The target is translation initiation factor IF-1 from Thermus thermophilus.

Target sequence (residues unprefixed): MAKEKDTIRTEGVVTEALPNATFRVKLDSGPEILAYISGKMRMHYIRILPGDRVVVEITPYDPTRGRIVYRK

Starting antibody Fv (heavy chain H:, light chain L:, each numbered sequentially): VH: QVQLVQSGAEVKKPGASVKVSCKASGYISPKYAVNWMRQAPGQGLEWMGWITDLVDATTYADKFQGRVTFTLDTSISTAYMELSRLRSDDTAVYYCARIFLDGGKLISYWGQGTLVTVSS VL: DVVMTQSPLSLPVTLGQPASISCRSSQSVLDDDGNDRLHWYLQKPGQSPQLLIYLASNRASGVPDRFSGSGSGTDFTLKISRVEAEDVGVYYCMQTFSIRPTFGQGTKLEIK

Predicted starting complex, target first:
């Protein structure tokens, strides 16, 4: 697994939980995005609930989706 | 169909600055990044950086850090690239591009290119 | 940065014959969503680059089916089953696995 992926990490608050471990996240910068949890977090049974503050990875090349990598 | 239209060719002296504009002719969400590339005569494509309004973020390639500035004017759908302290080896065609996944397909819009010639 | 290495850099081809271009990345560009973030562009003489293949193997809209892409991880191939005169230009692979995309050096395809 590549550990050197260069990504943008930003913070937001989960506004809605959706099926298949996906969520709506309101970024601190203002926009709301659709996000999924990382495979690592899924394997460790991390639960994400509305109201949680999360760190998401985004890429300018797939801006409609983010990846939740950490729950604060 | 969206077109990216860039400002016209420029001739500059060493030490000057150039500002290239890139205007979208149709709607593209400002959350999609604007990439800037350049291509010196007879050479390959070189990425200079990108700017996005999604997270108010800008990334510059290390080579251009400190000499290049990207800005957006979303009210007129226009991105700008300014390169300062020009040298003769900055002579190139400069491109803007919007490159992003939408519905599982990659959308790739490129401007027509702007020739910047730097000569004494 | 992810380094993209193309071969050959110069590719003279007889009309109607197949052509093949290789692209190797210095690290895997396979993302954890199962997609290889690798794309192929053609820059025809005097024009901006145009997308041919995205995510390693998908043809962009309007691209003829004689173009195909294959590979995964670090090794990728663009194939043209029968080269036509309009295929002349420089072919680039590009990765978007990183927020800092990089291009291969380019492969100049010419009709001999």

Every structure and outcome here is computed, and none has been confirmed by experiment.

Together, H:K31Y, H:A33P, L:D31G and L:R100S are predicted to be unfavorable for binding relative to the starting design. The substitutions remove the arginine that pairs with D6, but the variant cannot be placed reliably on the target, so contacts cannot explain the result.

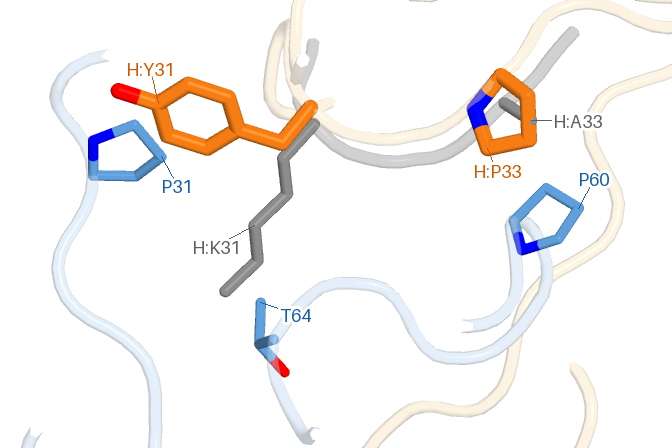
H:K31Y and H:A33P near P31, P60 and T64, with old side chains gray, new ones orange and target residues blue. Only one of the repeated predictions is pictured each time, with dashes for its possible hydrogen bonds; a bond that most other predictions lack is treated as absent in the text.

The H:K31Y, H:D56N, L:P101S variant looks neither better nor worse than the start in the prediction, and is set aside. H:Y31 reaches P31 and L:S101 hydrogen-bonds to Y61, gains perhaps offset by the lost salt bridge between L:R37 and D62.

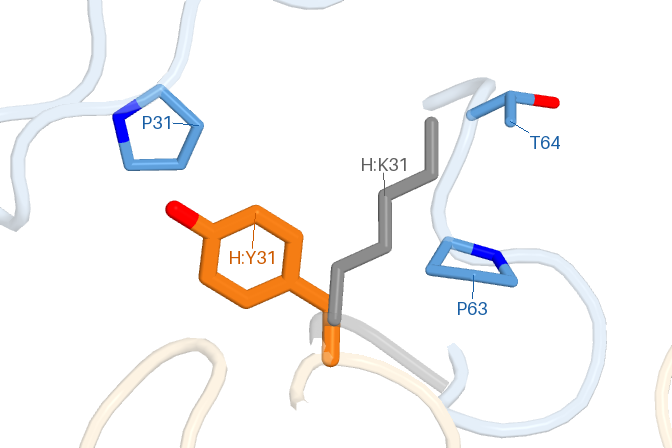
H:K31Y with target P31, P63 and T64.

Introducing H:N35V, L:D31W and L:I99K is expected to lower binding. Valine cannot keep the hydrogen bond from H:N35 to Y61, and lysine gives up the nonpolar contacts of L:I99 with I8 and P60. A new hydrogen bond from L:W31 to Y36 apparently does not compensate.

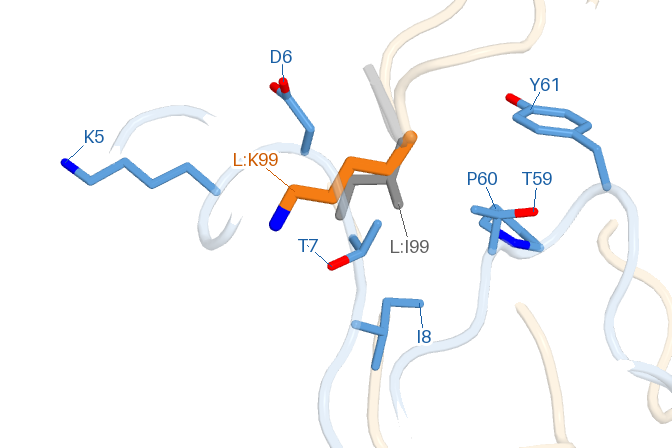
L:I99K with target D6, I8, P60 and Y61.

A design carrying H:N35V, L:S98R and L:I99K is modelled to bind less tightly than the start. L:K99 finds the backbone of K5 and T7, while L:R98 only grazes Y61. The hydrogen bond from H:N35 and the isoleucine's packing are again missing, suggesting a shared cause.

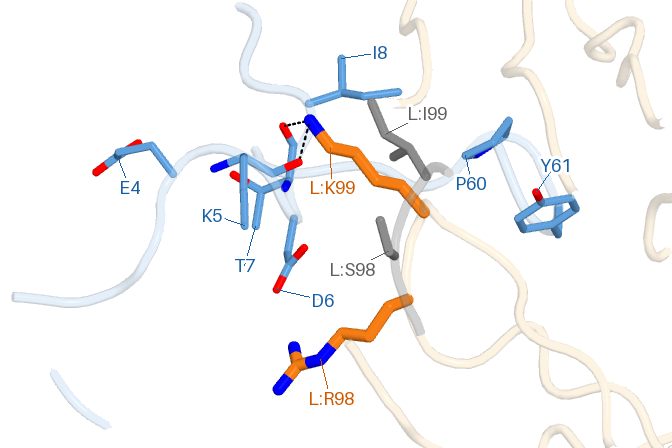
L:I99K and L:S98R with target K5, T7 and Y61.

For this binder, pairing H:A33P with H:D53T hinders predicted binding, so the starting design stands. Proline settles against P60, and neither residue at H:53 engages the target. The cost may lie elsewhere, as H:V55 leaves I58 and L:I99 loses its backbone hydrogen bond to Y61.

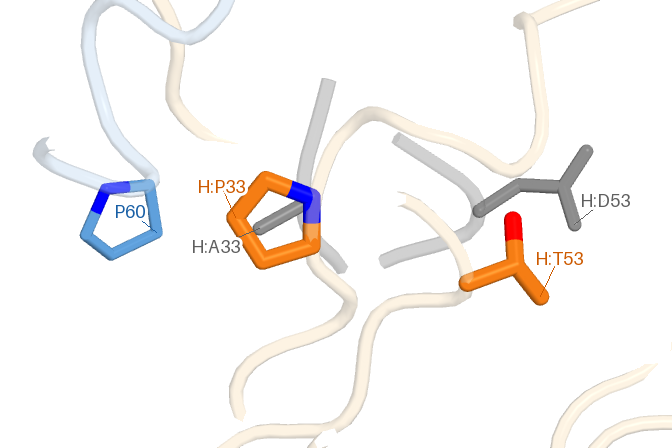
H:A33P and H:D53T with target P60.

With H:K31Y and H:T52W, the computed binding outlook is positive, and both are carried forward. Where threonine has no lasting contact, tryptophan spreads across I8, I58, T59, P60 and P63, a largely nonpolar patch suited to a broad ring. Tyrosine replaces a glancing lysine, lying against P31, P63 and T64 and hydrogen-bonding to the E32 backbone. Either or both may supply the gain.

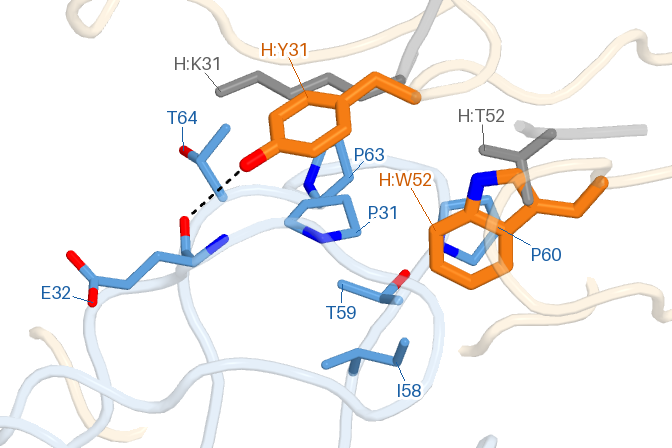
H:K31Y and H:T52W with target P31, E32, I58, P60 and P63.

H:S29F, H:A33P and H:W52T are predicted to be strongly unfavorable for binding. H:P33 meets P60, but H:F29 finds no partner and threonine vacates the tryptophan's patch. That loss probably matters, although the salt bridge from L:D32 to R67 also disappears.

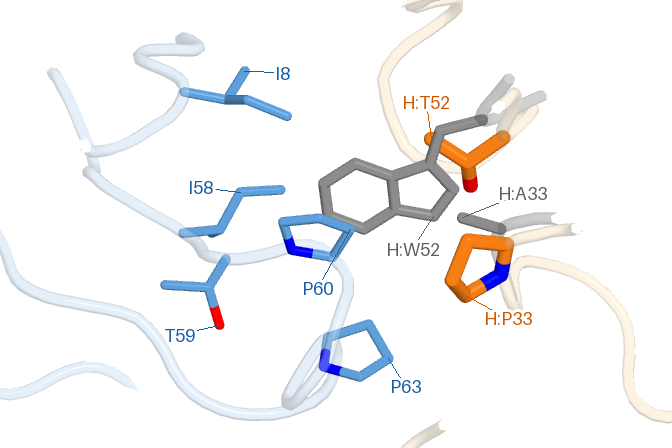
H:W52T and H:A33P with target I8, I58, P60 and P63.

The modelled L:F97L, L:R100S variant looks level with the best design so far and is not retained. Leucine merely brushes D6, while serine replaces the arginine's salt bridge to D6 with a hydrogen bond. This charge pair seems dispensable.

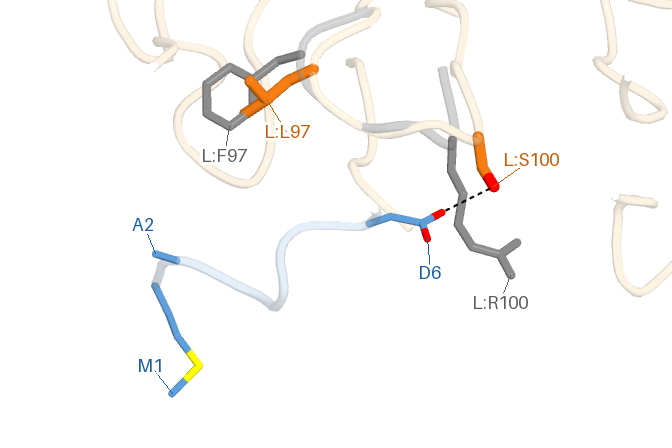
L:F97L and L:R100S with target M1, A2 and D6.

Introducing H:Y31T, H:V55I, L:F97L and L:S98G is expected to leave binding about the same, and none is kept. Of the tyrosine's partners, threonine retains only P63, and glycine drops a hydrogen bond to D6. New contacts from H:I55 to I8 and I58, and from L:L97 to K5, may balance these losses.

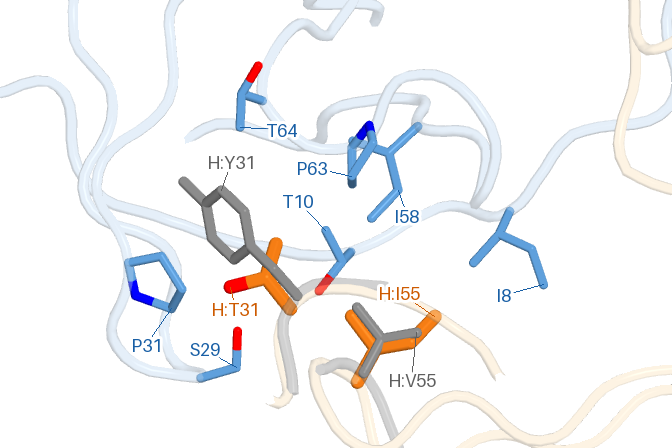
H:Y31T and H:V55I with target I8, P31, I58 and P63.

A design with H:Y32G, H:A33P and H:D102L is predicted to bind more tightly and becomes the best design so far. Glycine surrenders the ring's packing against P63, but H:P33 meets P60 and H:P30 now reaches P31. H:L102 only skims T64. Since H:A33P also appears in poorer designs, the gain may depend on glycine reshaping the loop or on removing the aspartate's charge.

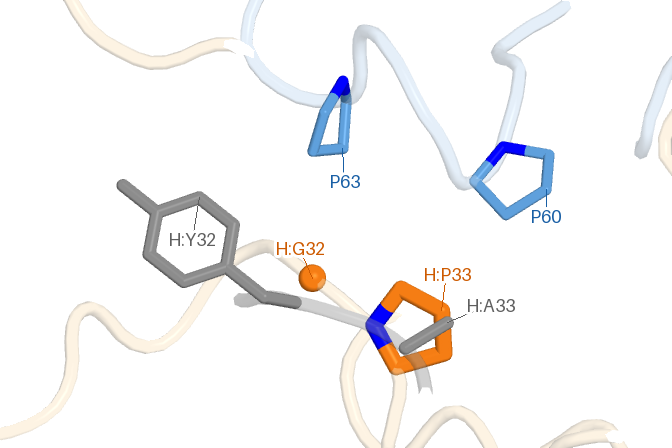
H:Y32G and H:A33P with target P60 and P63.

Combining H:Y31F, L:S98Y and L:P101F greatly hinders modelled binding. Lacking a hydroxyl, H:F31 loses the hydrogen bond to E32. L:Y98 gains K5, but L:F101 contacts P60 instead of Y61, and both H:N35 and H:I99 lose their hold on Y61. The larger side chain plausibly disrupts that tyrosine's pocket.

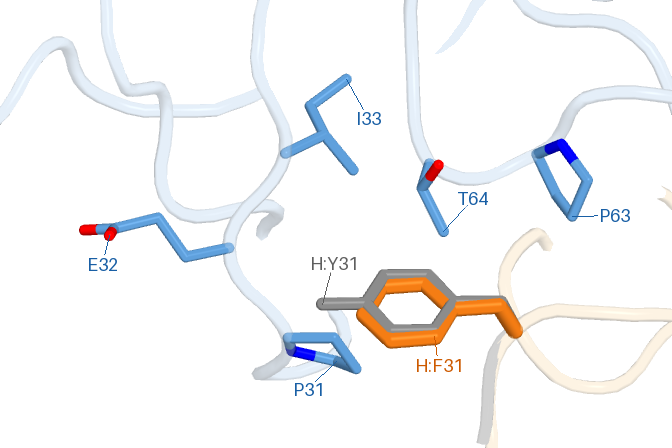
H:Y31F with target P31, E32, I33 and P63.

For H:S29F, H:D56N and L:P101S, the predicted outlook is slightly negative. Neither substituted heavy-chain residue engages the target. Serine stays against Y61, which gains a hydrogen bond from H:W47, but reduced packing by H:Y31 and H:N35 may tip the balance.

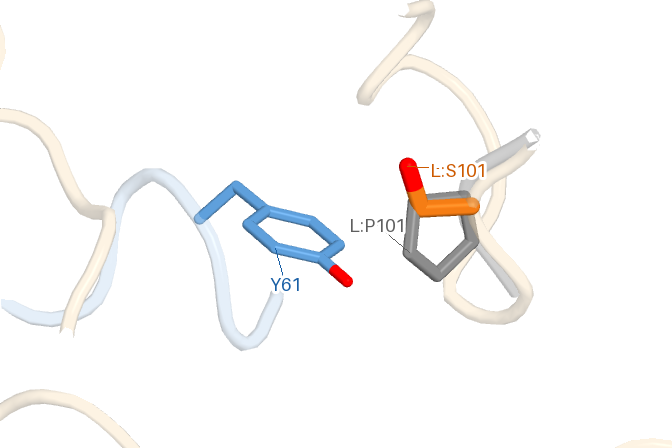
L:P101S with target Y61.

H:W52T, H:D53T, L:D31H and L:P101S are together computed to be unfavorable for binding. H:T52 keeps only P60 from the tryptophan's patch, and histidine forfeits the salt bridge from L:D31 to K5. Hydrogen bonds to Y61 from L:S101 and H:W47 seem insufficient to compensate.

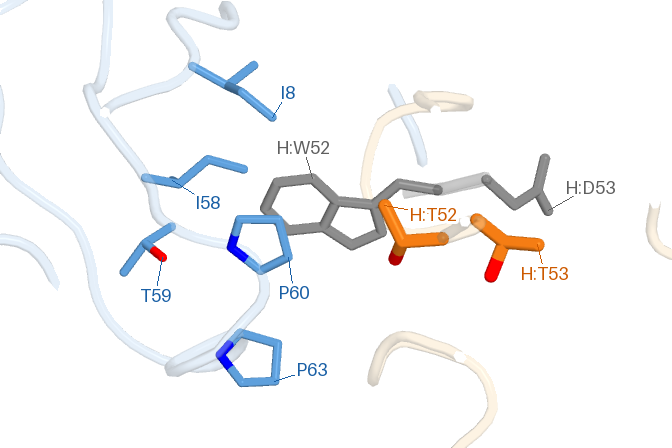
H:W52T and H:D53T with target I8, I58, P60 and P63.

The H:W52I, H:L54W, H:I99M, H:L102Q variant looks, in prediction, like a far worse binder than the best design so far. H:W54 covers L27, G30, P31 and I58, but H:I52 holds only P60, methionine scarcely reaches Y61, and glutamine has no stable partner. A ring at H:54 apparently cannot make up for the lost central packing.

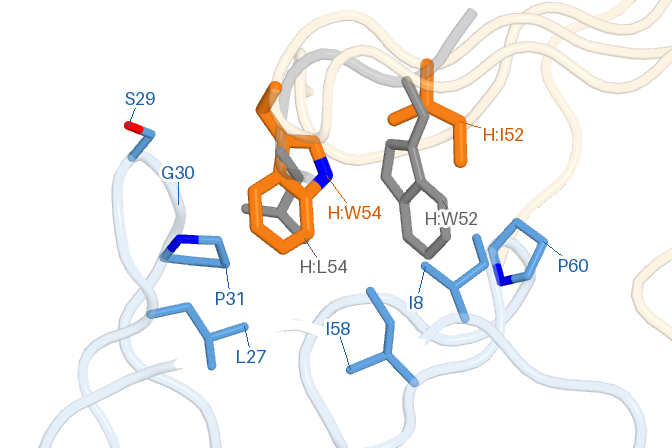
H:L54W and H:W52I with target L27, P31, I58 and P60.

Introducing H:P30A, H:V55Y, L:R37H and L:S98Q is expected to lower binding sharply. Tyrosine gains L27 and S29 but leaves I8, glutamine meets K5, and alanine loses P31. Histidine, shorter than arginine and mostly neutral, drops the salt bridge to D62, a plausible but unisolated contributor.

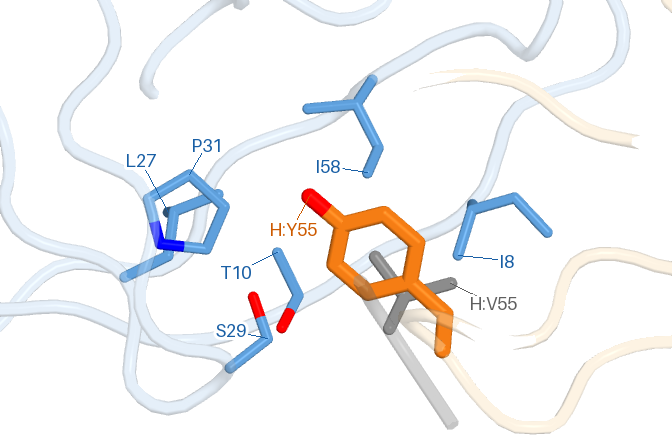
H:V55Y with target I8, T10, L27, S29 and I58.

A design bearing H:S29F, H:W52T, H:D53T and L:P101S is modelled to bind slightly more tightly than the best design so far, and replaces it. H:T52 touches only P60 and H:T53 has no stable contact, but H:F29 now rests against P63 and T64, and H:L54 reaches I58. Beside L:S101, H:W47 and H:W50 engage Y61. The earlier design with L:D31H in place of H:S29F fares worse, pointing to the phenylalanine, the retained aspartate, or both.

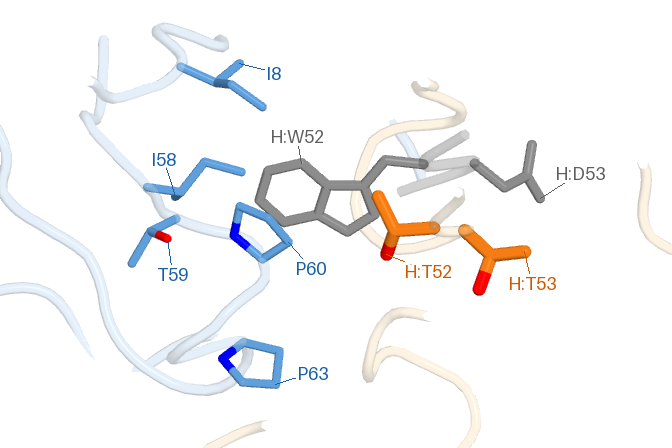
H:W52T and H:D53T with target I8, I58, P60 and P63.

For this binder, H:F100I, L:D31E and L:D33V severely hinder predicted binding and are discarded. Isoleucine keeps P63 but loses the ring's contact with Y61, while L:E31 stays uninvolved. Valine removes a like charge near D62 but also the salt bridge to R65, and the losses seem to outweigh any relief.

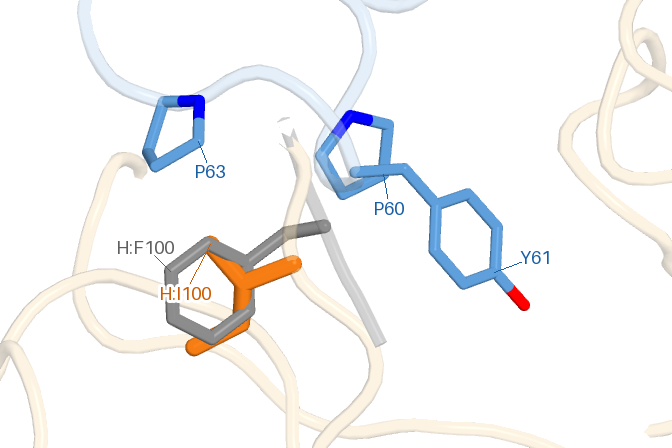
H:F100I with target P60, Y61 and P63.

The best design overall carries H:S29F, H:K31Y, H:Y32G, H:A33P, H:D53T, H:D102L and L:P101S. Its interface is confidently modelled, and its predicted binding is far better than that of the start.

Final sequence: VH: QVQLVQSGAEVKKPGASVKVSCKASGYIFPYGPVNWMRQAPGQGLEWMGWITTLVDATTYADKFQGRVTFTLDTSISTAYMELSRLRSDDTAVYYCARIFLLGGKLISYWGQGTLVTVSS VL: DVVMTQSPLSLPVTLGQPASISCRSSQSVLDDDGNDRLHWYLQKPGQSPQLLIYLASNRASGVPDRFSGSGSGTDFTLKISRVEAEDVGVYYCMQTFSIRSTFGQGTKLEIK

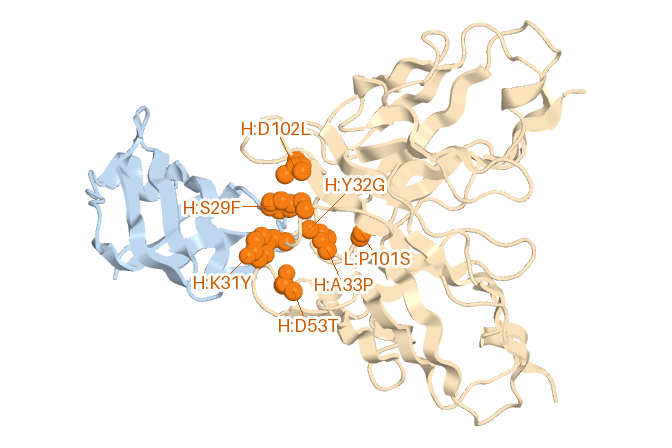
The final complex, with the target pale blue, the binder pale orange and side chains that differ from the start as orange spheres.

The predictions favor a binder that encloses the target loop from P60 to T64, above all Y61. That tyrosine takes hydrogen bonds from H:N35, H:W47 and the H:L101 backbone, aromatic packing from H:W50 and H:F100, and a small neighbor at L:101. The nonpolar surface around I8, I58 and P60 suits aliphatic side chains at H:54, H:55 and L:99. Near P63, the better designs place a ring from either H:W52 or H:F29, the latter making contact only in designs with both H:G32 and H:T52. At the rim, L:R37, L:D33 and L:D32 complement the charges of D62, R65 and R67.

The predictions disfavor designs that crowd Y61 or strip away its partners, put lysine at L:99, remove H:W52 without another ring reaching P63, or exchange L:R37 or L:D33 for neutral residues. Because every design combines substitutions, these preferences for individual positions remain inferences.